Mutating a minibinder against Halothiobacillus 4a-hydroxytetrahydrobiopterin dehydratase

This site on 4a-hydroxytetrahydrobiopterin dehydratase posed a mixed chemical problem: a helix with nonpolar and polar side chains interspersed lay beside a strand edge offering backbone hydrogen bonds. A partner had to cover the greasy patches without stranding the polar groups. The 91-residue starting binder met the site with two helices and a strand.

Target: METHTPLHARWHIENAHLATTIQTGDYKSAVLLVNAIAYLAEQHQHHPTMTLGYNRLDIRITTHDAGRLTEKDHRLAFEIDRLLAH

Starting binder: NREERLTEAAERYMDAMQRLLEALREGEDSEEILEALEDDSDALSELAEVFEEELGEEAPDEFGIELKNESGPAFVLNFLPGGEIEIVWVN

Backbone model:
Amino acid sequence: METHTPLHARWHIENAHLATTIQTGDYKSAVLLVNAIAYLAEQHQHHPTMTLGYNRLDIRITTHDAGRLTEKDHRLAFEIDRLLAH
Amino acid sequence: NREERLTEAAERYMDAMQRLLEALREGEDSEEILEALEDDSDALSELAEVFEEELGEEAPDEFGIELKNESGPAFVLNFLPGGEIEIVWVN
């Protein structure tokens, strides 16, 4: 059995993207999350598209030059899950 | 005017984000990175406050402003209906 760390249930696949919406409850938390994820994305050299709302953040991840989901998308989503756990 | 305030705030955020990403890419020391991160967070918070103030009472027709920086990674800020800001890396 091939073992892998599953992504949190918050992620779904939509048009070859991993997508989730994080409800932050206030705007300051959403801003901090955007910057934390941008920092994380730069470390992994793989960047999401993010939509900042007043009390939420939409995150979409894909590998654009491949036109599909790849291991890079899964890794970034996994790291975002770790960020959100703490 | 309303659009000018929003564009100026967006430009400050783009400049701050560019400086942060350049600092990370250049391997600057932790103090420089921390300062850039604080500036970036402050600029994004200001942008959000300006956006809420200018559009919170009245939602105009959908509009997008493409802001491109001239150095480092390029990204775009799209201002969407309902006061949302979309952040897209384009390279």

All structures and binding effects were computed, and none was tested by experiment. Each mutant was made from the parent, the best binder up to that point, and compared with it.

D40Y/S41H changed the binder's second helix, where Asp40 grazed the target's Asn35 and Ser41 hydrogen-bonded to it. The mutant seemed, by prediction, to bind less strongly than the parent. It could not be placed reliably on the target; two rings may have crowded Asn35.

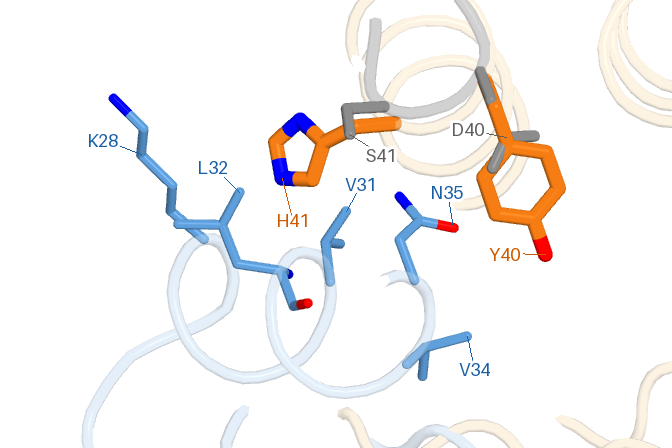
D40Y/S41H overlaid on the parent's pose near target Val31, Leu32 and Asn35, with old side chains gray, new ones orange and target residues blue. Throughout, dashed lines are the polar contacts of just the one model drawn; the text counts only contacts that most of the models share.

L21V shortened a first-helix leucine that rested against the target's Glu42. The predicted hold was neither tighter nor looser. The mutant's pose was uncertain, leaving valine's contacts unknown, and the parent stayed.

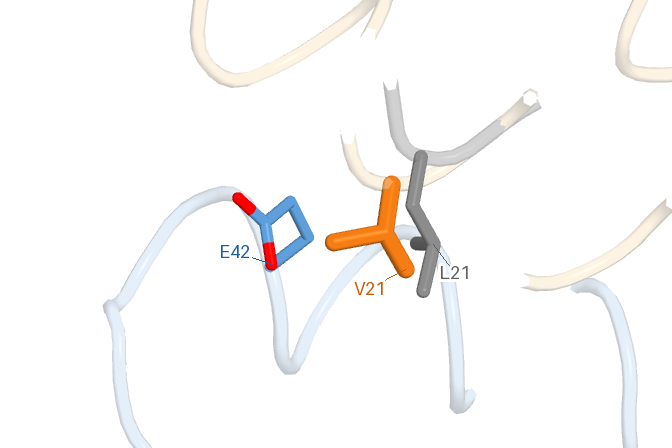
L21V beside target Glu42.

L44F/E86D altered Leu44, nestled among the target's Val31, Val34 and Leu52, and Glu86, which lay against its Thr49. Following these mutations, the binder was expected to bind less tightly. No dependable pose emerged. Phenylalanine may have overfilled the aliphatic patch, though the shorter acid could also have contributed.

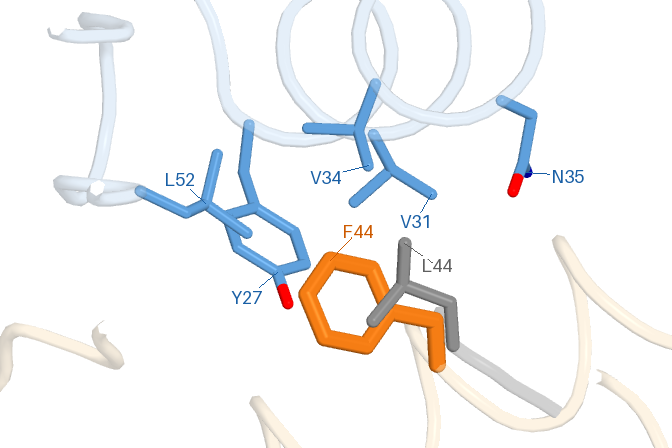
L44F near target Val31, Val34 and Leu52.

E84D/W89F changed the binder's third strand. Glu84 touched the target's Thr51 and formed a salt bridge with its Arg56, while Trp89 lay against its Ala38, His47 and Met50. The mutant gave a predicted affinity gain and became the parent. Asp84 kept the glutamate's partners, Phe89 kept Ala38 and His47 but lost Met50, and the binder's Glu52 let go of the target's Tyr54. These losses did not explain the gain, and neither mutation could be credited alone.

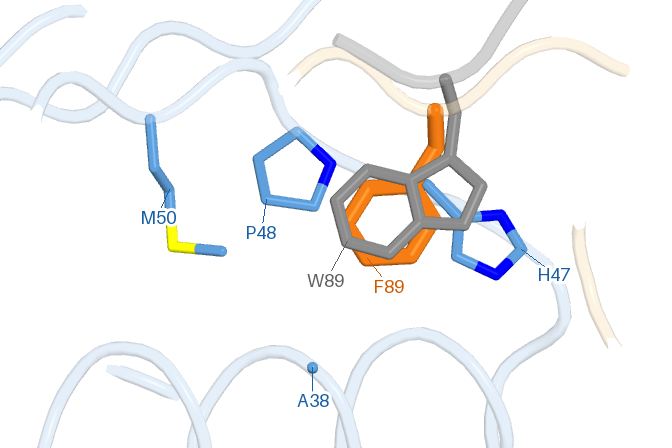
W89F near target Ala38, His47 and Met50.

Next came S45Q/G83Y, at a serine that skimmed the target's Tyr27 and Val31 and a glycine that brushed its Leu52. Computed binding was essentially unchanged, and the parent was kept. Gln45 added a faint contact with target Lys28, and Tyr83 settled against target Tyr54, perhaps too near the rim to matter.

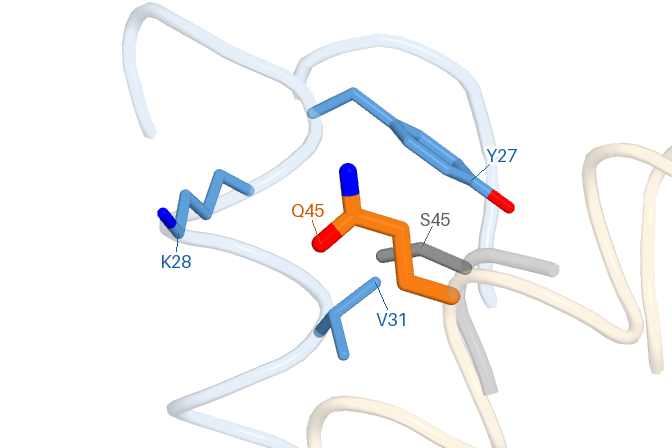
S45Q near target Tyr27, Lys28 and Val31.

I85V/F89L replaced Ile85, whose backbone paired with the target's Leu52, and Phe89, which touched its Ala38 and His47. The mutant was expected to fall short of the parent. Its placement was unresolved. Valine can make the same backbone bond, so reduced side-chain packing at either position was a likelier cause.

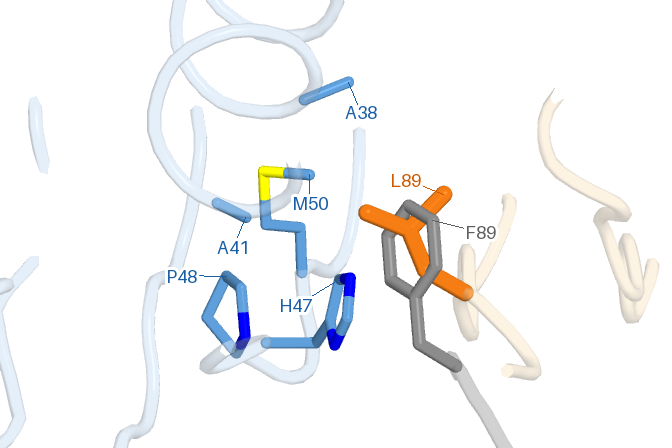
F89L near target Ala38, His47 and Met50.

D84E/F89Q changed the aspartate bridging to the target's Arg56 and the ring against its Ala38 and His47. Predicted binding was much weaker than the parent's. The model gave no trustworthy arrangement. Glu84 had made the same bridge in the starting binder, so suspicion fell on trading a ring for a polar amide.

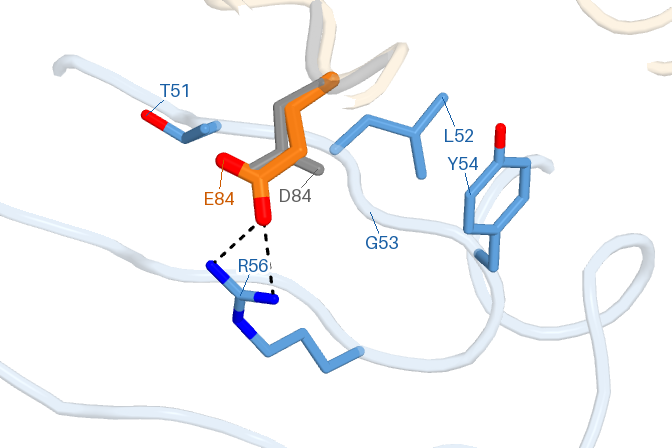
D84E near target Thr51 and Arg56.

Y13M replaced a first-helix tyrosine that hydrogen-bonded to the target's Asn35 in the parent. The modelled hold was looser. The complex was poorly defined, but methionine has no hydroxyl, so the loss of that bond was a plausible cause.

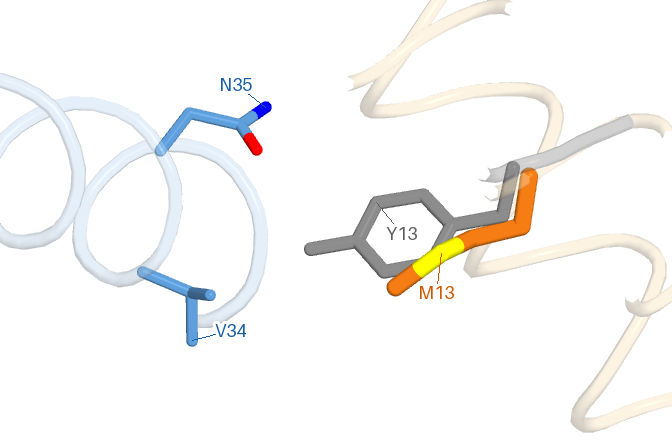
Y13M near target Val34 and Asn35.

D84E/F89K again altered the binder's contacts with target Thr51 and Arg56 and with target Ala38 and His47. The mutant was expected to bind far less tightly. It also lacked a convincing pose. Lysine probably suited the ring's partly nonpolar niche poorly, although D84E was never tested alone.

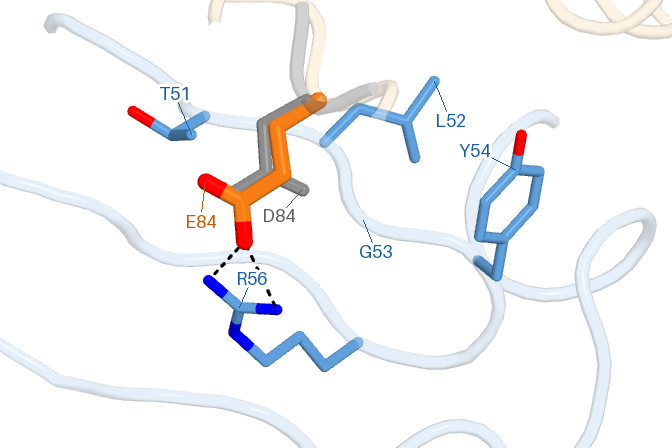
D84E, from D84E/F89K, near target Thr51 and Arg56.

E38I replaced a second-helix glutamate that had no lasting contact with the target. Predicted affinity was about level, and the parent stayed. Isoleucine made no lasting contact either, so the added hydrophobic surface presumably found nothing to cover.

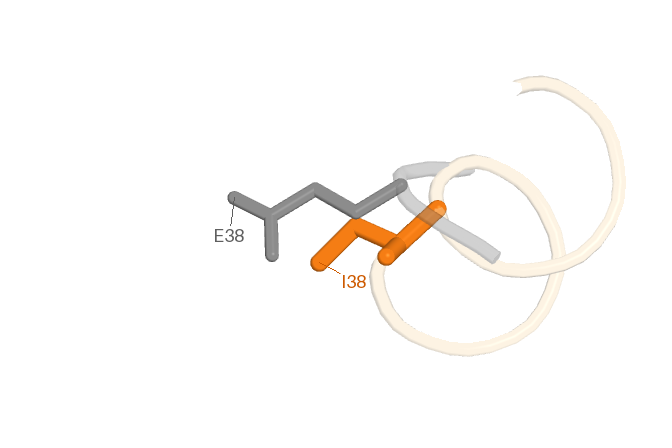
E38I, with no target residue close enough to draw.

M17L/D40A changed Met17, which leaned on the target's Ala38, and Asp40, which in this parent pressed against its Asn35. The pair helped predicted binding greatly and was carried forward. Leu17 only grazed Asn35 and Ala38, while Ala40 sat against Asn35 and hydrogen-bonded to it through the backbone. The binder's Leu20 also reached Asn35, and its Ile87 lost target Val34. Removing a carboxylate may have let the helices close around Asn35, but the two mutations were not separated.

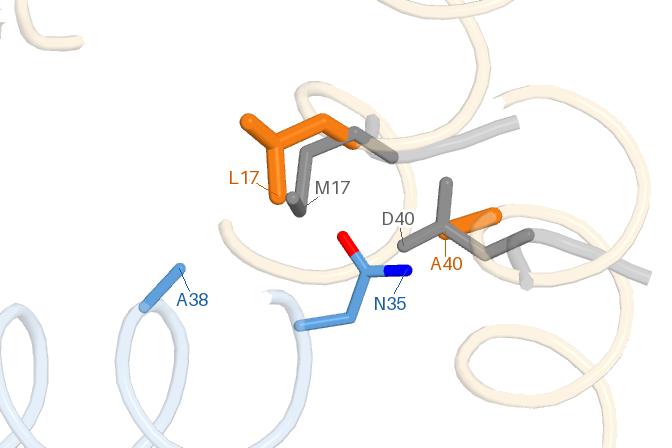
M17L/D40A near target Asn35 and Ala38.

L24V trimmed a first-helix leucine lying against the target's Tyr39, Glu42 and Gln43. The mutant was expected to surpass the parent and took its place. Valine kept the same partners. The binder's Leu21 gained target Ala38, while its Leu20 lost target Tyr39 and its Ser41 lost target Leu32. The smaller side chain may have let the helix seat differently.

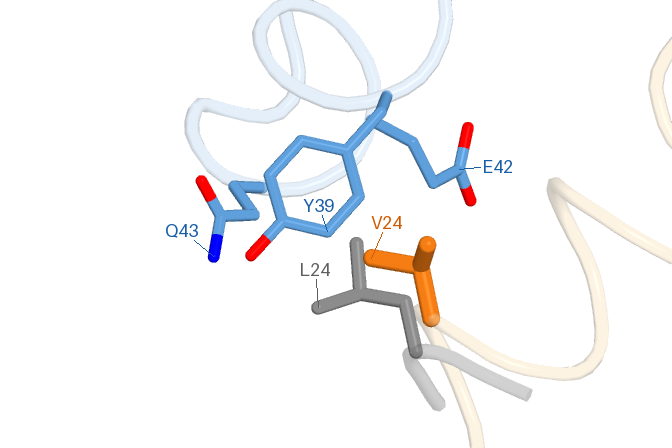
L24V against target Tyr39, Glu42 and Gln43.

L37A cut back a second-helix leucine that covered the target's Leu32 and Asn35. It appeared in the model to bind less strongly. Alanine only brushed Asn35, and the binder's Ala40 stopped nestling against that residue, suggesting that leucine's bulk had supported the local fit.

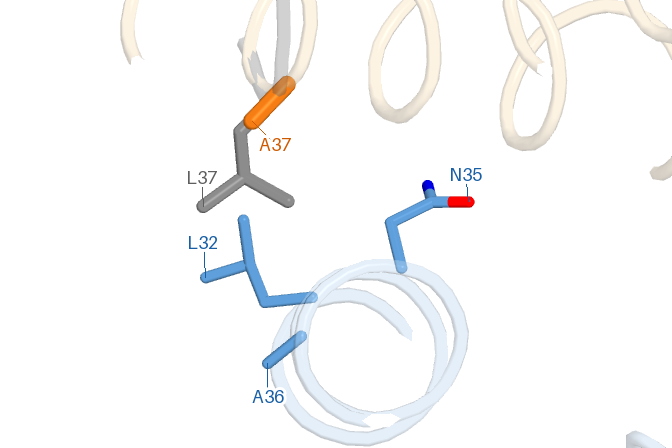
L37A near target Leu32 and Asn35.

L21A shortened the leucine that now spanned the target's Ala38 and Glu42. The predicted hold was much looser. Alanine kept Glu42 but lost Ala38, and the binder's Leu20 regained target Tyr39. Since valine had scored level in an earlier parent, the position seemed to need some nonpolar bulk, though not necessarily leucine.

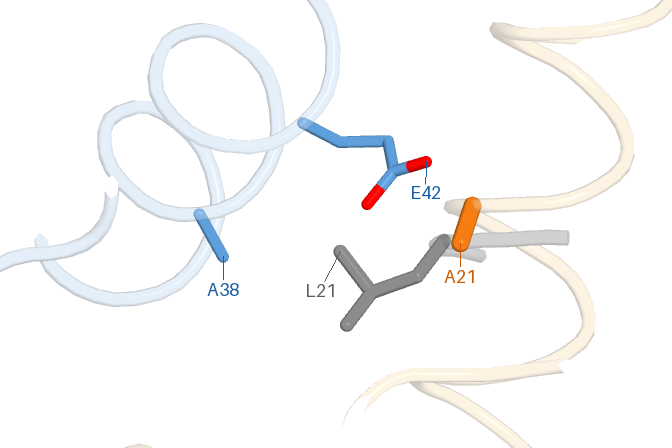
L21A near target Ala38 and Glu42.

L21A/L67F combined that truncation over target Ala38 and Glu42 with a change at Leu67, a first-strand residue off the interface. The binder was expected to bind far less tightly. Ala21 again reached only Glu42, and Phe67 made no steady contact. L21A alone seemed enough to account for the loss.

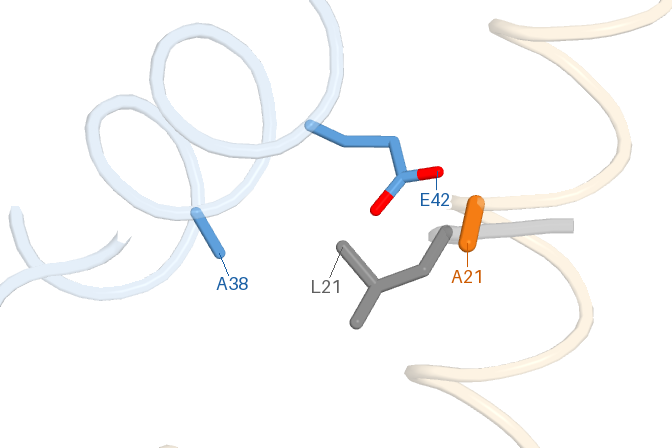
L21A, from L21A/L67F, near target Ala38 and Glu42.

R25M/A48E changed Arg25, salt-bridged to the target's Glu42, and Ala48, tucked against its Tyr27. The result was a large predicted affinity loss. Met25 still touched Glu42 but could not pair with its charge, and Glu48 put a carboxylate against Tyr27. Either could have been costly.

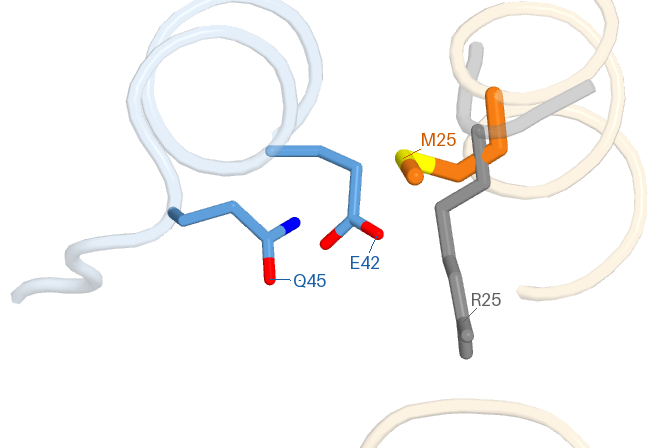
R25M near target Glu42 and Gln45.

E28A/L67F altered a loop glutamate and the first-strand leucine, neither in regular contact with the target. Computed binding hardly changed, and the parent was retained. Both new residues stayed off the interface, which probably explained the indifference.

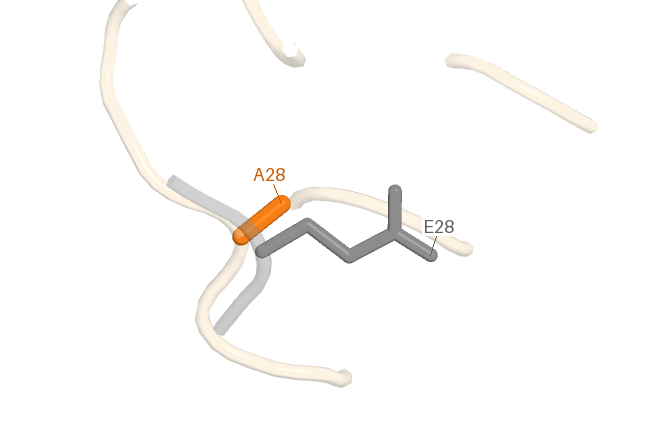
E28A, with no target residue close enough to draw.

The best design carried M17L/L24V/D40A/E84D/W89F. It had a confidently modelled interface and was predicted to bind far better than the starting binder.

Final binder: NREERLTEAAERYMDALQRLLEAVREGEDSEEILEALEDASDALSELAEVFEEELGEEAPDEFGIELKNESGPAFVLNFLPGGDIEIVFVN

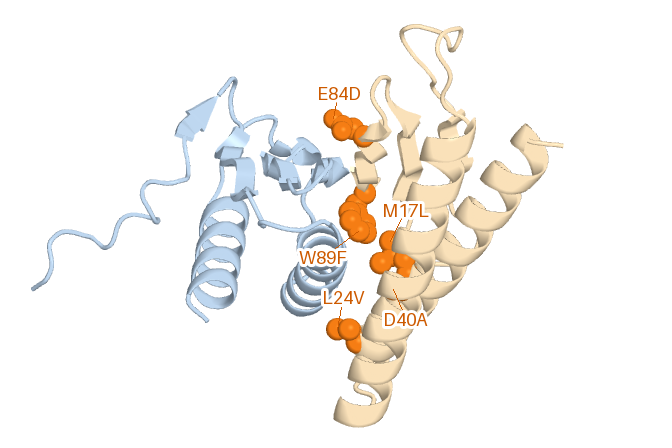
The final complex, with the target pale blue, the binder pale orange and the mutated side chains as orange spheres.

The predictions favored a binder that enclosed the target's Asn35, with hydrogen bonds from Tyr13, Ser41 and the backbone of a small Ala40, and nonpolar cover from Leu20 and Leu37. Further along the target helix, they favored aliphatic bulk at binder position 21, a compact valine at 24 and a positive Arg25 opposite target Glu42. Leu44 occupied the target's Val31, Val34 and Leu52 patch, with a small Ala48 against its Tyr27. On the binder's strand, the backbones of Ile85 and Ile87 paired with target Leu52 and Met50, an acid at 84 met target Arg56, and an aromatic ring at 89 lay against target His47.

The predictions disfavored alanine at binder positions 21 and 37 and methionine at 13. With less certainty, because the mutations came in pairs, they argued against rings at 40, 41 and 44, nonaromatic and especially polar residues at 89, and losing the charge at 25 or adding one at 48. Mutations away from the interface brought no predicted benefit.